# Substitutions in a minibinder against a nucleoside deaminase

The target is a nucleoside deaminase from Actinomycetes, or possibly one domain of it.

Target sequence: MFSPRDALLLALDVAREGMELGEMPIGAVVFDDGRVLGRAYTQEQALGRRVVHADLQALLQADEALGFTRASGELTLAVNLEPCLMCMGAAITLGVSRVWFAEYATGTGPAGMRDWARSLT

Starting binder: MSEEEKEAYRIAEEAGKKTLKDGKSKENAKFLIKQYLRILIPGLSLDYKIIVEIDDDDEIEIRIVPEDEDN

Co-folded model of the target and the binder:
Amino acid sequence: MFSPRDALLLALDVAREGMELGEMPIGAVVFDDGRVLGRAYTQEQALGRRVVHADLQALLQADEALGFTRASGELTLAVNLEPCLMCMGAAITLGVSRVWFAEYATGTGPAGMRDWARSLT
Amino acid sequence: MSEEEKEAYRIAEEAGKKTLKDGKSKENAKFLIKQYLRILIPGLSLDYKIIVEIDDDDEIEIRIVPEDEDN
Repeated sequence: MFSPRDALLLALDVAREGMELGEMPIGAVVFDDGRVLGRAYTQEQALGRRVVHADLQALLQADEALGFTRASGELTLAVNLEPCLMCMGAAITLGVSRVWFAEYATGTGPAGMRDWARSLT
Repeated sequence: MSEEEKEAYRIAEEAGKKTLKDGKSKENAKFLIKQYLRILIPGLSLDYKIIVEIDDDDEIEIRIVPEDEDN
């Protein structure tokens, strides 16, 4: 089982991998208890696509790993920057029950949806 | 300052310095420094803001101050 601290440090490790390749330092991991099901950094620059966010890619990887089955534990998304509205929708759809993030998104976060998604306390 | 806090500052500053040494922007360096401090300082409330300044000599200055909601 990951602590919020360890999960977010792992997300930062992923973020730094993307930054080395020219991306903004945003990384995400998705896990079921202690089993990592997805890890990704943002690839907007590499792929020339505005929606290829770290969180979305990690969620897609987890969806594939689950093979259209339900997670056995508490499915968790950890990402260093608050997920955008698109990525929160994907998380909800996949059945993520906890979202951990290190920093609020400046002025563009899903403020009206924040209360259901906060799990850092 | 606790030993845990001192270590958090050390880790954050080293990440920031490496980012600058690798030729990335000051904005990316400041962002990573704040991220590490948020994660590594136990009990750091969101009622506090983290101010990171990087001067022209790439010297890093960090301040953690209460969010001023009365101004």

Every structure and outcome here is computed, with no laboratory measurement behind it.

## 1. Tyrosine 36 to histidine

Problem: The binder's Tyr36, in helix 2, lies against the target's Leu9, Leu12 and Arg16, hydrogen bonding to the arginine. Can histidine stand in?

Solution: The substitution is predicted to diminish binding sharply. No reliable pose emerges, but a smaller, more polar ring may cover the leucines poorly.

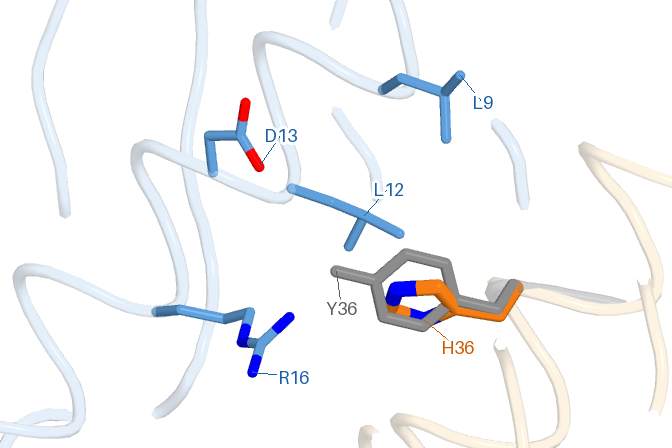
Tyrosine 36 (gray) to histidine (orange), overlaid on the earlier pose, with target Leu9, Leu12, Asp13 and Arg16 in blue. These views use one predicted model apiece and draw its polar contacts as dashes; a bond that most other predictions lack is treated as absent in the text.

## 2. Leucine 32 to alanine, leucine 40 to arginine

Problem: In helix 2, Leu32 touches target Arg16, Met19 and Pro25, while Leu40 meets target Leu9. What happens with alanine and arginine, respectively?

Solution: This variant is predicted to bind far worse. Its placement is uncertain, and lost hydrophobic contact at either position could be responsible.

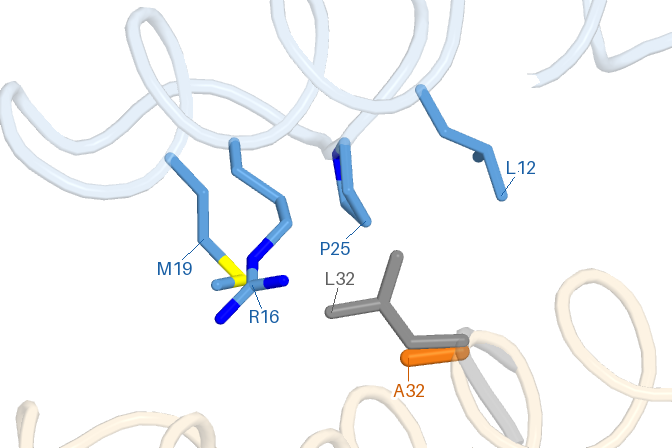
Leucine 32 to alanine, overlaid on the earlier pose near target Arg16, Met19 and Pro25.

## 3. Asparagine 28 to glutamine

Problem: Binder Asn28, in helix 2, rests on target Met19 and Pro25. Does glutamine's extra methylene matter?

Solution: It is predicted to be severely damaging. The binder docks differently, leaving Gln28 without a consistent partner. The contacts don't explain so large a response.

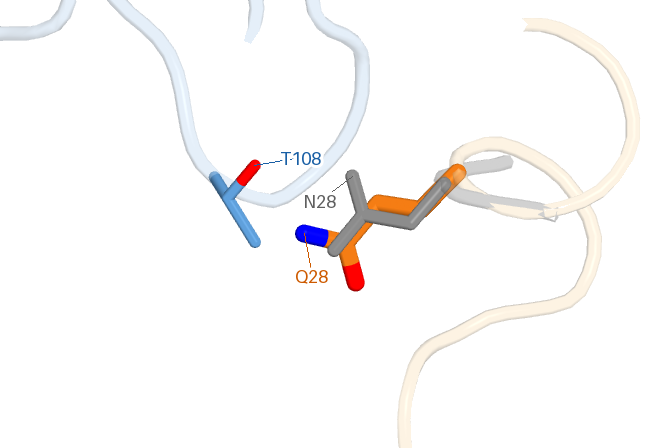
Asparagine 28 to glutamine near target Thr108, with the old binder overlaid on the new pose.

## 4. Isoleucine 39 to tryptophan, leucine 46 to valine

Problem: Ile39, in helix 2, nestles among target Arg5, Leu8, Leu9, Leu12 and Ala102, and the binder's loop residue Leu46 touches target Tyr104. How do tryptophan at 39 and valine at 46 fare?

Solution: Together they are predicted to diminish binding greatly. The pose is unreliable. Tryptophan may overfill its niche, though the valine could also contribute.

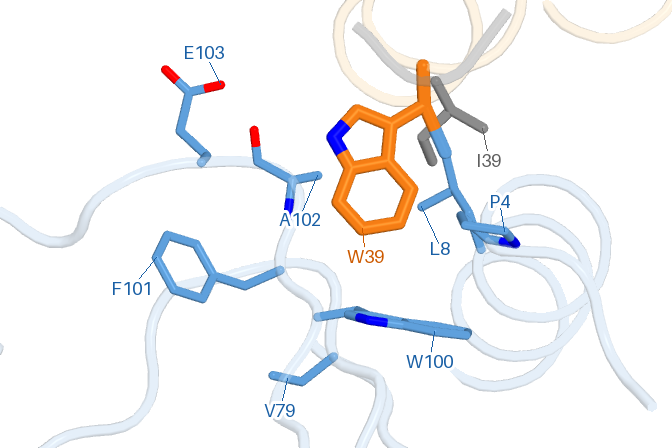
Isoleucine 39 to tryptophan, with target residues including Leu8, Trp100 and Ala102.

## 5. Alanine 15 to tyrosine, leucine 32 to isoleucine

Problem: Binder Ala15, in helix 1, only grazes target Arg16, while binder Leu32 contacts target Arg16, Met19 and Pro25. What do tyrosine at 15 and isoleucine at 32 do?

Solution: The variant is predicted to bind much more weakly. Without a trustworthy pose, added bulk and altered branching both remain suspects.

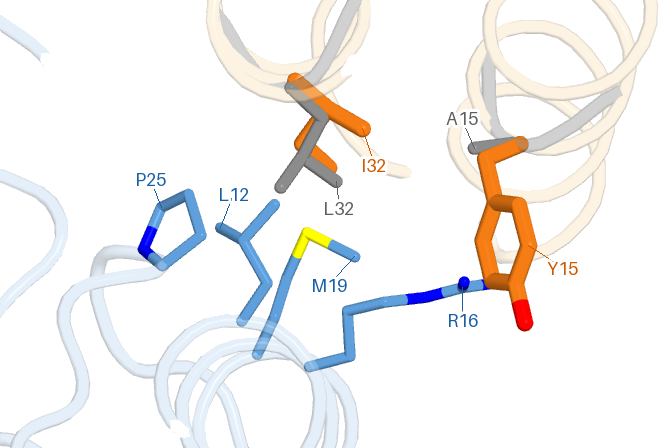
Alanine 15 to tyrosine and leucine 32 to isoleucine, overlaid on the earlier pose near target Arg16, Met19 and Pro25.

## 6. Glutamine 35 to serine, isoleucine 39 to valine

Problem: Gln35, in helix 2, touches target Leu12 and Asn80, hydrogen bonding to the latter. Binder Ile39 contacts target Arg5, Leu8, Leu9, Leu12 and Ala102. What if they shrink to serine and valine?

Solution: The pair is predicted to boost binding, and this variant becomes the incumbent. Ser35 keeps the Leu12 contact and hydrogen bond without pressing against Asn80, while Val39 retains Arg5, Leu8 and Leu9. Relief of crowding is plausible, but this variant cannot apportion the credit.

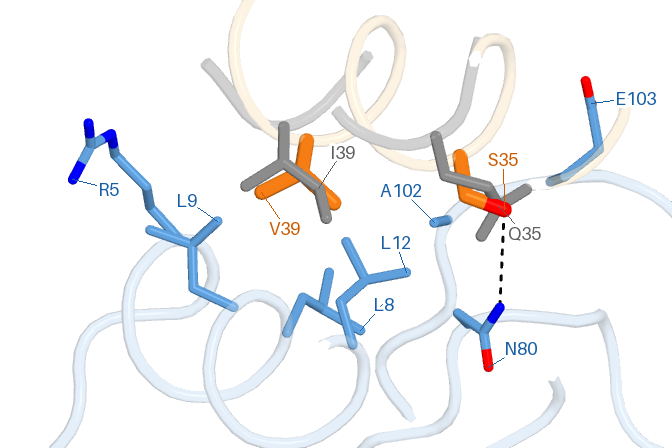
Glutamine 35 to serine and isoleucine 39 to valine, with target Arg5, Leu8, Leu9, Leu12 and Asn80.

## 7. Phenylalanine 31 to tyrosine, tyrosine 36 to leucine

Problem: Phe31, in helix 2, now meets target Pro25, Ile26, Leu81 and Glu103, and binder Tyr36 still spans target Leu9, Leu12 and Arg16. What follows from tyrosine at 31 and leucine at 36?

Solution: The combination is predicted to be highly damaging. Tyr31 shifts to target Met24, and Leu36 keeps only Leu12. The lost Arg16 hydrogen bond or a poorly accommodated hydroxyl at 31 could be responsible.

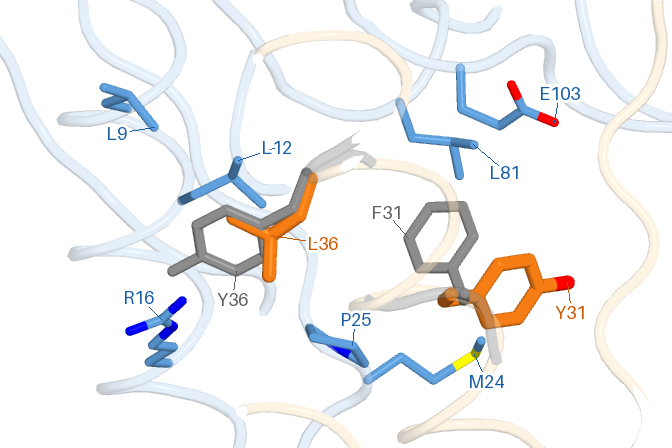
Phenylalanine 31 to tyrosine and tyrosine 36 to leucine, with target Leu12, Arg16, Met24 and Pro25.

## 8. Phenylalanine 31 to leucine

Problem: Binder Phe31 sets its ring against target Pro25, Ile26, Leu81 and Glu103. How does leucine compare?

Solution: The variant is predicted to bind more tightly and takes over as incumbent. Leu31 itself touches only Pro25, but binder Asn28 and Leu32 settle against target Met19, and Leu32 also reaches Pro25. A smaller hydrophobic group probably lets its neighbors seat better.

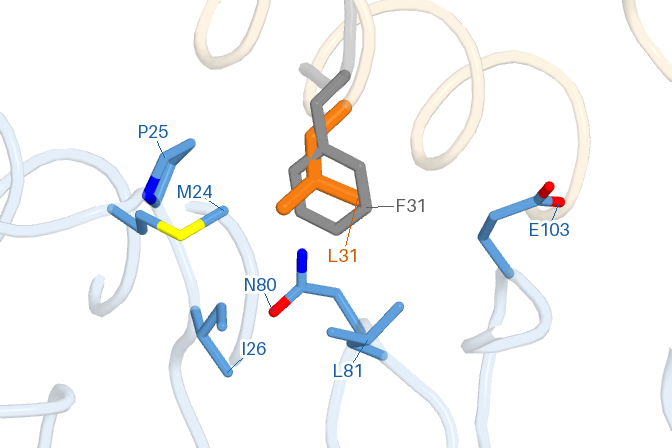
Phenylalanine 31 to leucine, with target Pro25, Ile26, Leu81 and Glu103.

## 9. Serine 35 to tyrosine

Problem: Binder Ser35 touches target Leu12 and hydrogen bonds to target Asn80. What if tyrosine supplies the hydroxyl?

Solution: This is predicted to diminish binding steeply. Tyr35 contacts target Leu12, Asn80 and Glu103 but loses the hydrogen bond, and binder Lys24 loses its bond to the target's Met19 backbone. The ring may wedge the partners apart.

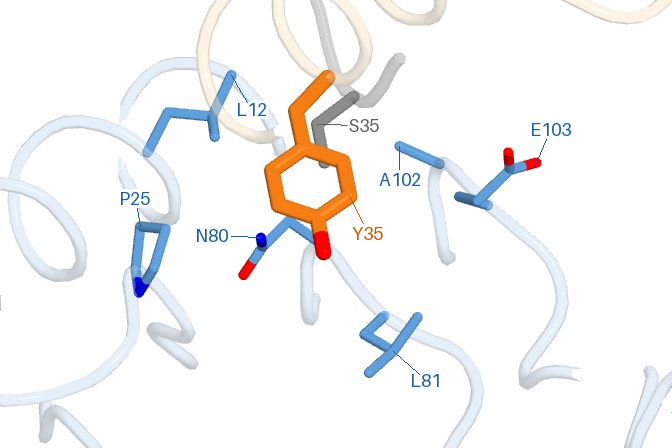
Serine 35 to tyrosine, with target Leu12, Asn80 and Glu103.

## 10. Serine 35 to isoleucine

Problem: Binder Ser35 has both a nonpolar target partner, Leu12, and a polar one, Asn80. Would hydrophobic isoleucine suit the spot?

Solution: The variant is predicted to bind far worse. Ile35 touches both but makes no hydrogen bond, and binder Thr19 and Lys24 leave target Met19. Bulk here again seems to disturb distant contacts.

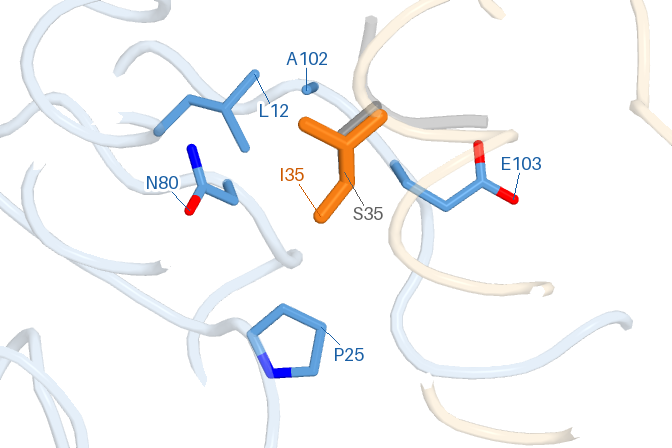
Serine 35 to isoleucine, with target Leu12, Pro25 and Asn80.

## 11. Lysine 18 to glutamine

Problem: Binder Lys18, in helix 1, just brushes target Arg16. Does neutral glutamine make a difference?

Solution: The substitution is predicted to be tolerated, with little change, so the incumbent stays. Gln18 is equally marginal, suggesting that this charge matters little.

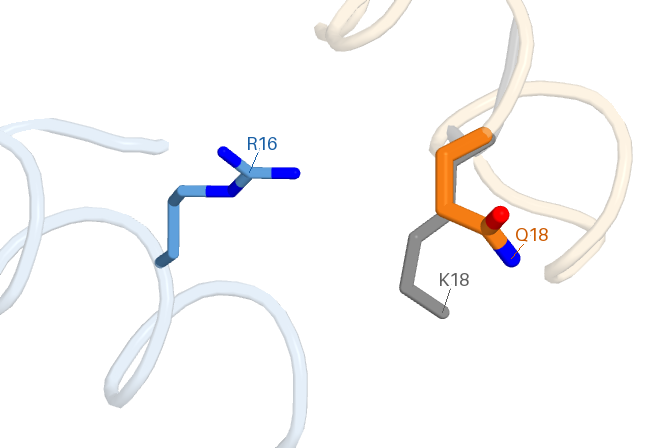
Lysine 18 to glutamine beside target Arg16.

## 12. Serine 35 to glutamine

Problem: Binder Ser35, which contacts target Leu12 and Asn80, arrived alongside Val39. What if position 35 alone returns to glutamine?

Solution: The reversal is predicted to be very damaging. Gln35 keeps the hydrogen bond but also presses against Asn80, while binder Leu31, Lys34 and Arg38 lose packing with target Pro25, Glu103 and Tyr104, respectively. Hydrogen bonding alone appears insufficient, and serine's small size probably counts.

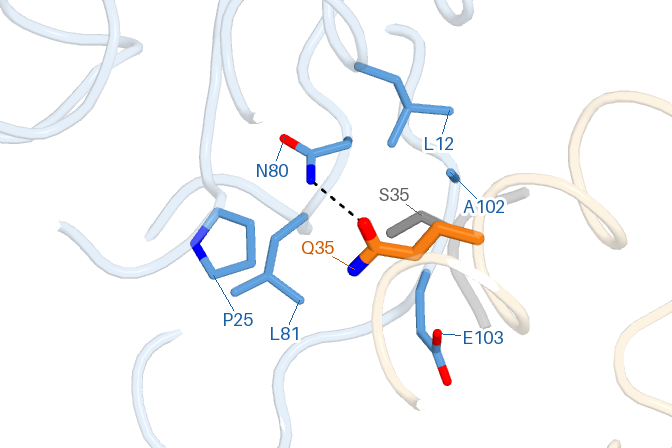
Serine 35 to glutamine, with target Leu12, Pro25, Asn80 and Glu103.

## 13. Leucine 46 to arginine

Problem: The binder's loop residue Leu46 now lies against target Tyr104 and Arg114. How does arginine fare there?

Solution: It is predicted to be advantageous and joins the incumbent. Arg46 keeps both contacts and adds a backbone hydrogen bond with Tyr104, while binder Leu31 reaches target Glu103. These gains apparently outweigh having a positive charge near Arg114.

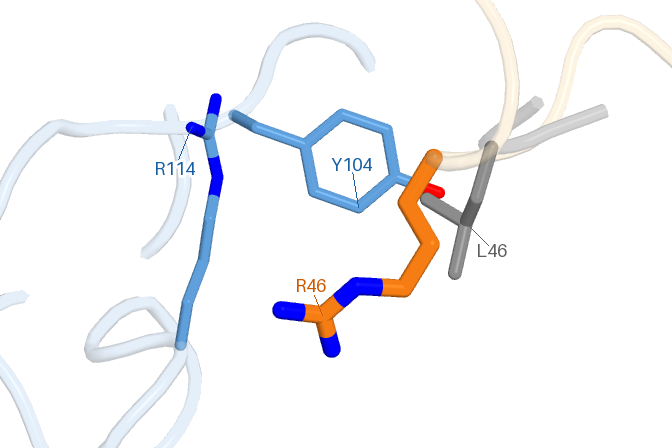
Leucine 46 to arginine, with target Tyr104 and Arg114.

## 14. Lysine 34 to tyrosine, serine 35 to valine

Problem: In helix 2, Lys34 touches target Glu103, and Ser35 engages target Leu12 and Asn80. What do tyrosine and valine, respectively, bring?

Solution: The variant is predicted to bind much more weakly. Tyr34 still meets Glu103, and Val35 touches Leu12 and Asn80 without the hydrogen bond. This fits a preference for serine, though losing lysine's charge may contribute.

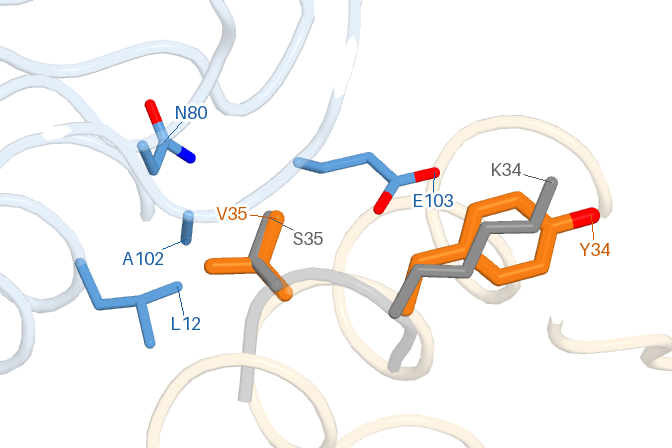
Lysine 34 to tyrosine and serine 35 to valine, with target Leu12, Asn80 and Glu103.

## 15. Arginine 38 to glutamine

Problem: Arg38, in helix 2, runs along target Ala102, Glu103 and Tyr104, forming a salt bridge with the glutamate. Can glutamine take its place?

Solution: The substitution is predicted to diminish binding. Gln38 reaches only Ala102, so arginine's charge and length both seem useful.

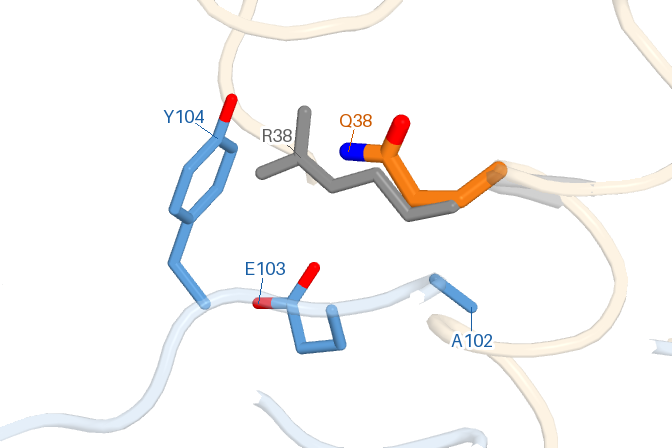
Arginine 38 to glutamine, with target Ala102, Glu103 and Tyr104.

## 16. Lysine 34 to isoleucine

Problem: Binder Lys34 leans on target Glu103. What does isoleucine do here?

Solution: This variant is predicted to bind worse. Ile34 maintains the contact, but binder Arg38 loses its packing against Glu103, and binder Leu31 leaves target Ile26. A flexible, positive side chain probably suits the acidic neighbor better.

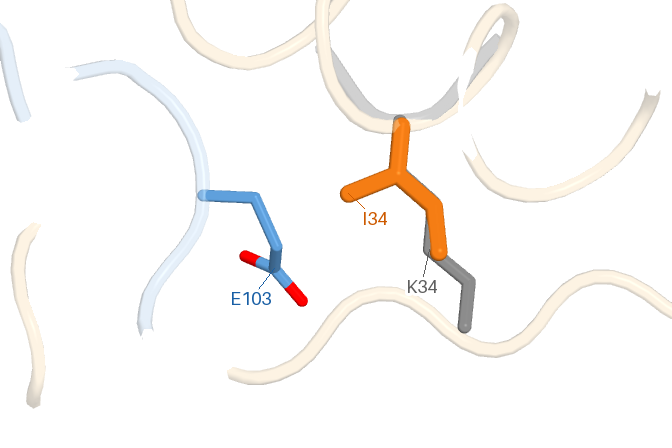
Lysine 34 to isoleucine beside target Glu103.

## 17. Asparagine 28 to tryptophan

Problem: Binder Asn28 sits against target Met19 and Pro25. What comes of the much larger tryptophan?

Solution: It is predicted to leave binding about the same, and the incumbent stands. Trp28 additionally covers target Gly22, Glu23 and Met24, but binder Leu31 leaves target Ile26 and binder Arg46 leaves target Arg114. Gains and losses may cancel. Size alone therefore seems not to explain glutamine's effect here in the starting design.

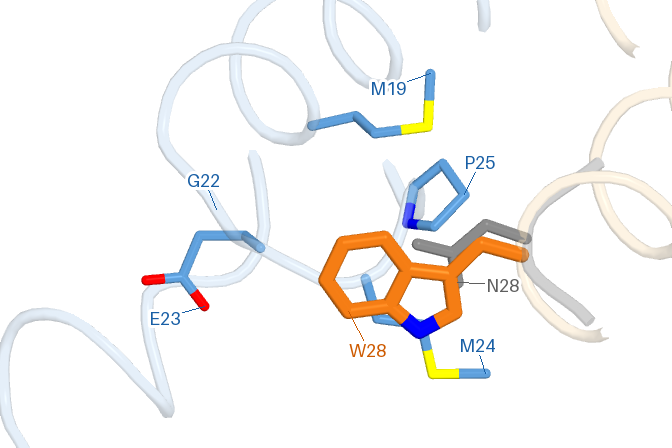
Asparagine 28 to tryptophan, with target Met19, Gly22, Glu23, Met24 and Pro25.

## What the predictions favor

The best design carries phenylalanine 31 to leucine, glutamine 35 to serine, isoleucine 39 to valine and leucine 46 to arginine. It is predicted to bind far better than the start.

Final binder: MSEEEKEAYRIAEEAGKKTLKDGKSKENAKLLIKSYLRVLIPGLSRDYKIIVEIDDDDEIEIRIVPEDEDN

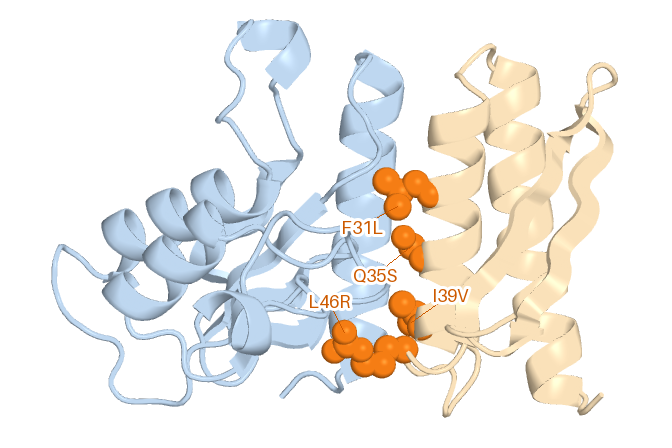
The final complex, with the target pale blue, the binder pale orange and the substituted side chains as orange spheres.

The binder's helix 2 carries most of the modelled interface. The predictions favor modest aliphatic side chains along it: Leu31 and Leu32 around target Pro25, and Val39 and Leu40 by target Leu9. They also favor tyrosine at 36, which covers the target's leucines while hydrogen bonding to its Arg16, and a small serine at 35 bonding to target Asn80.

Beside target Glu103 and Tyr104, the preference is for long, positive side chains at binder positions 34, 38 and 46. Binder Thr19, Lys24 and Asn28 complete the interface around target Met19.

The predictions argue against enlarging Ser35, replacing Tyr36, or removing the charge at 34 or 38. Extra contact is no guarantee of better predicted binding, since a larger side chain here often costs other binder residues their hold on the target.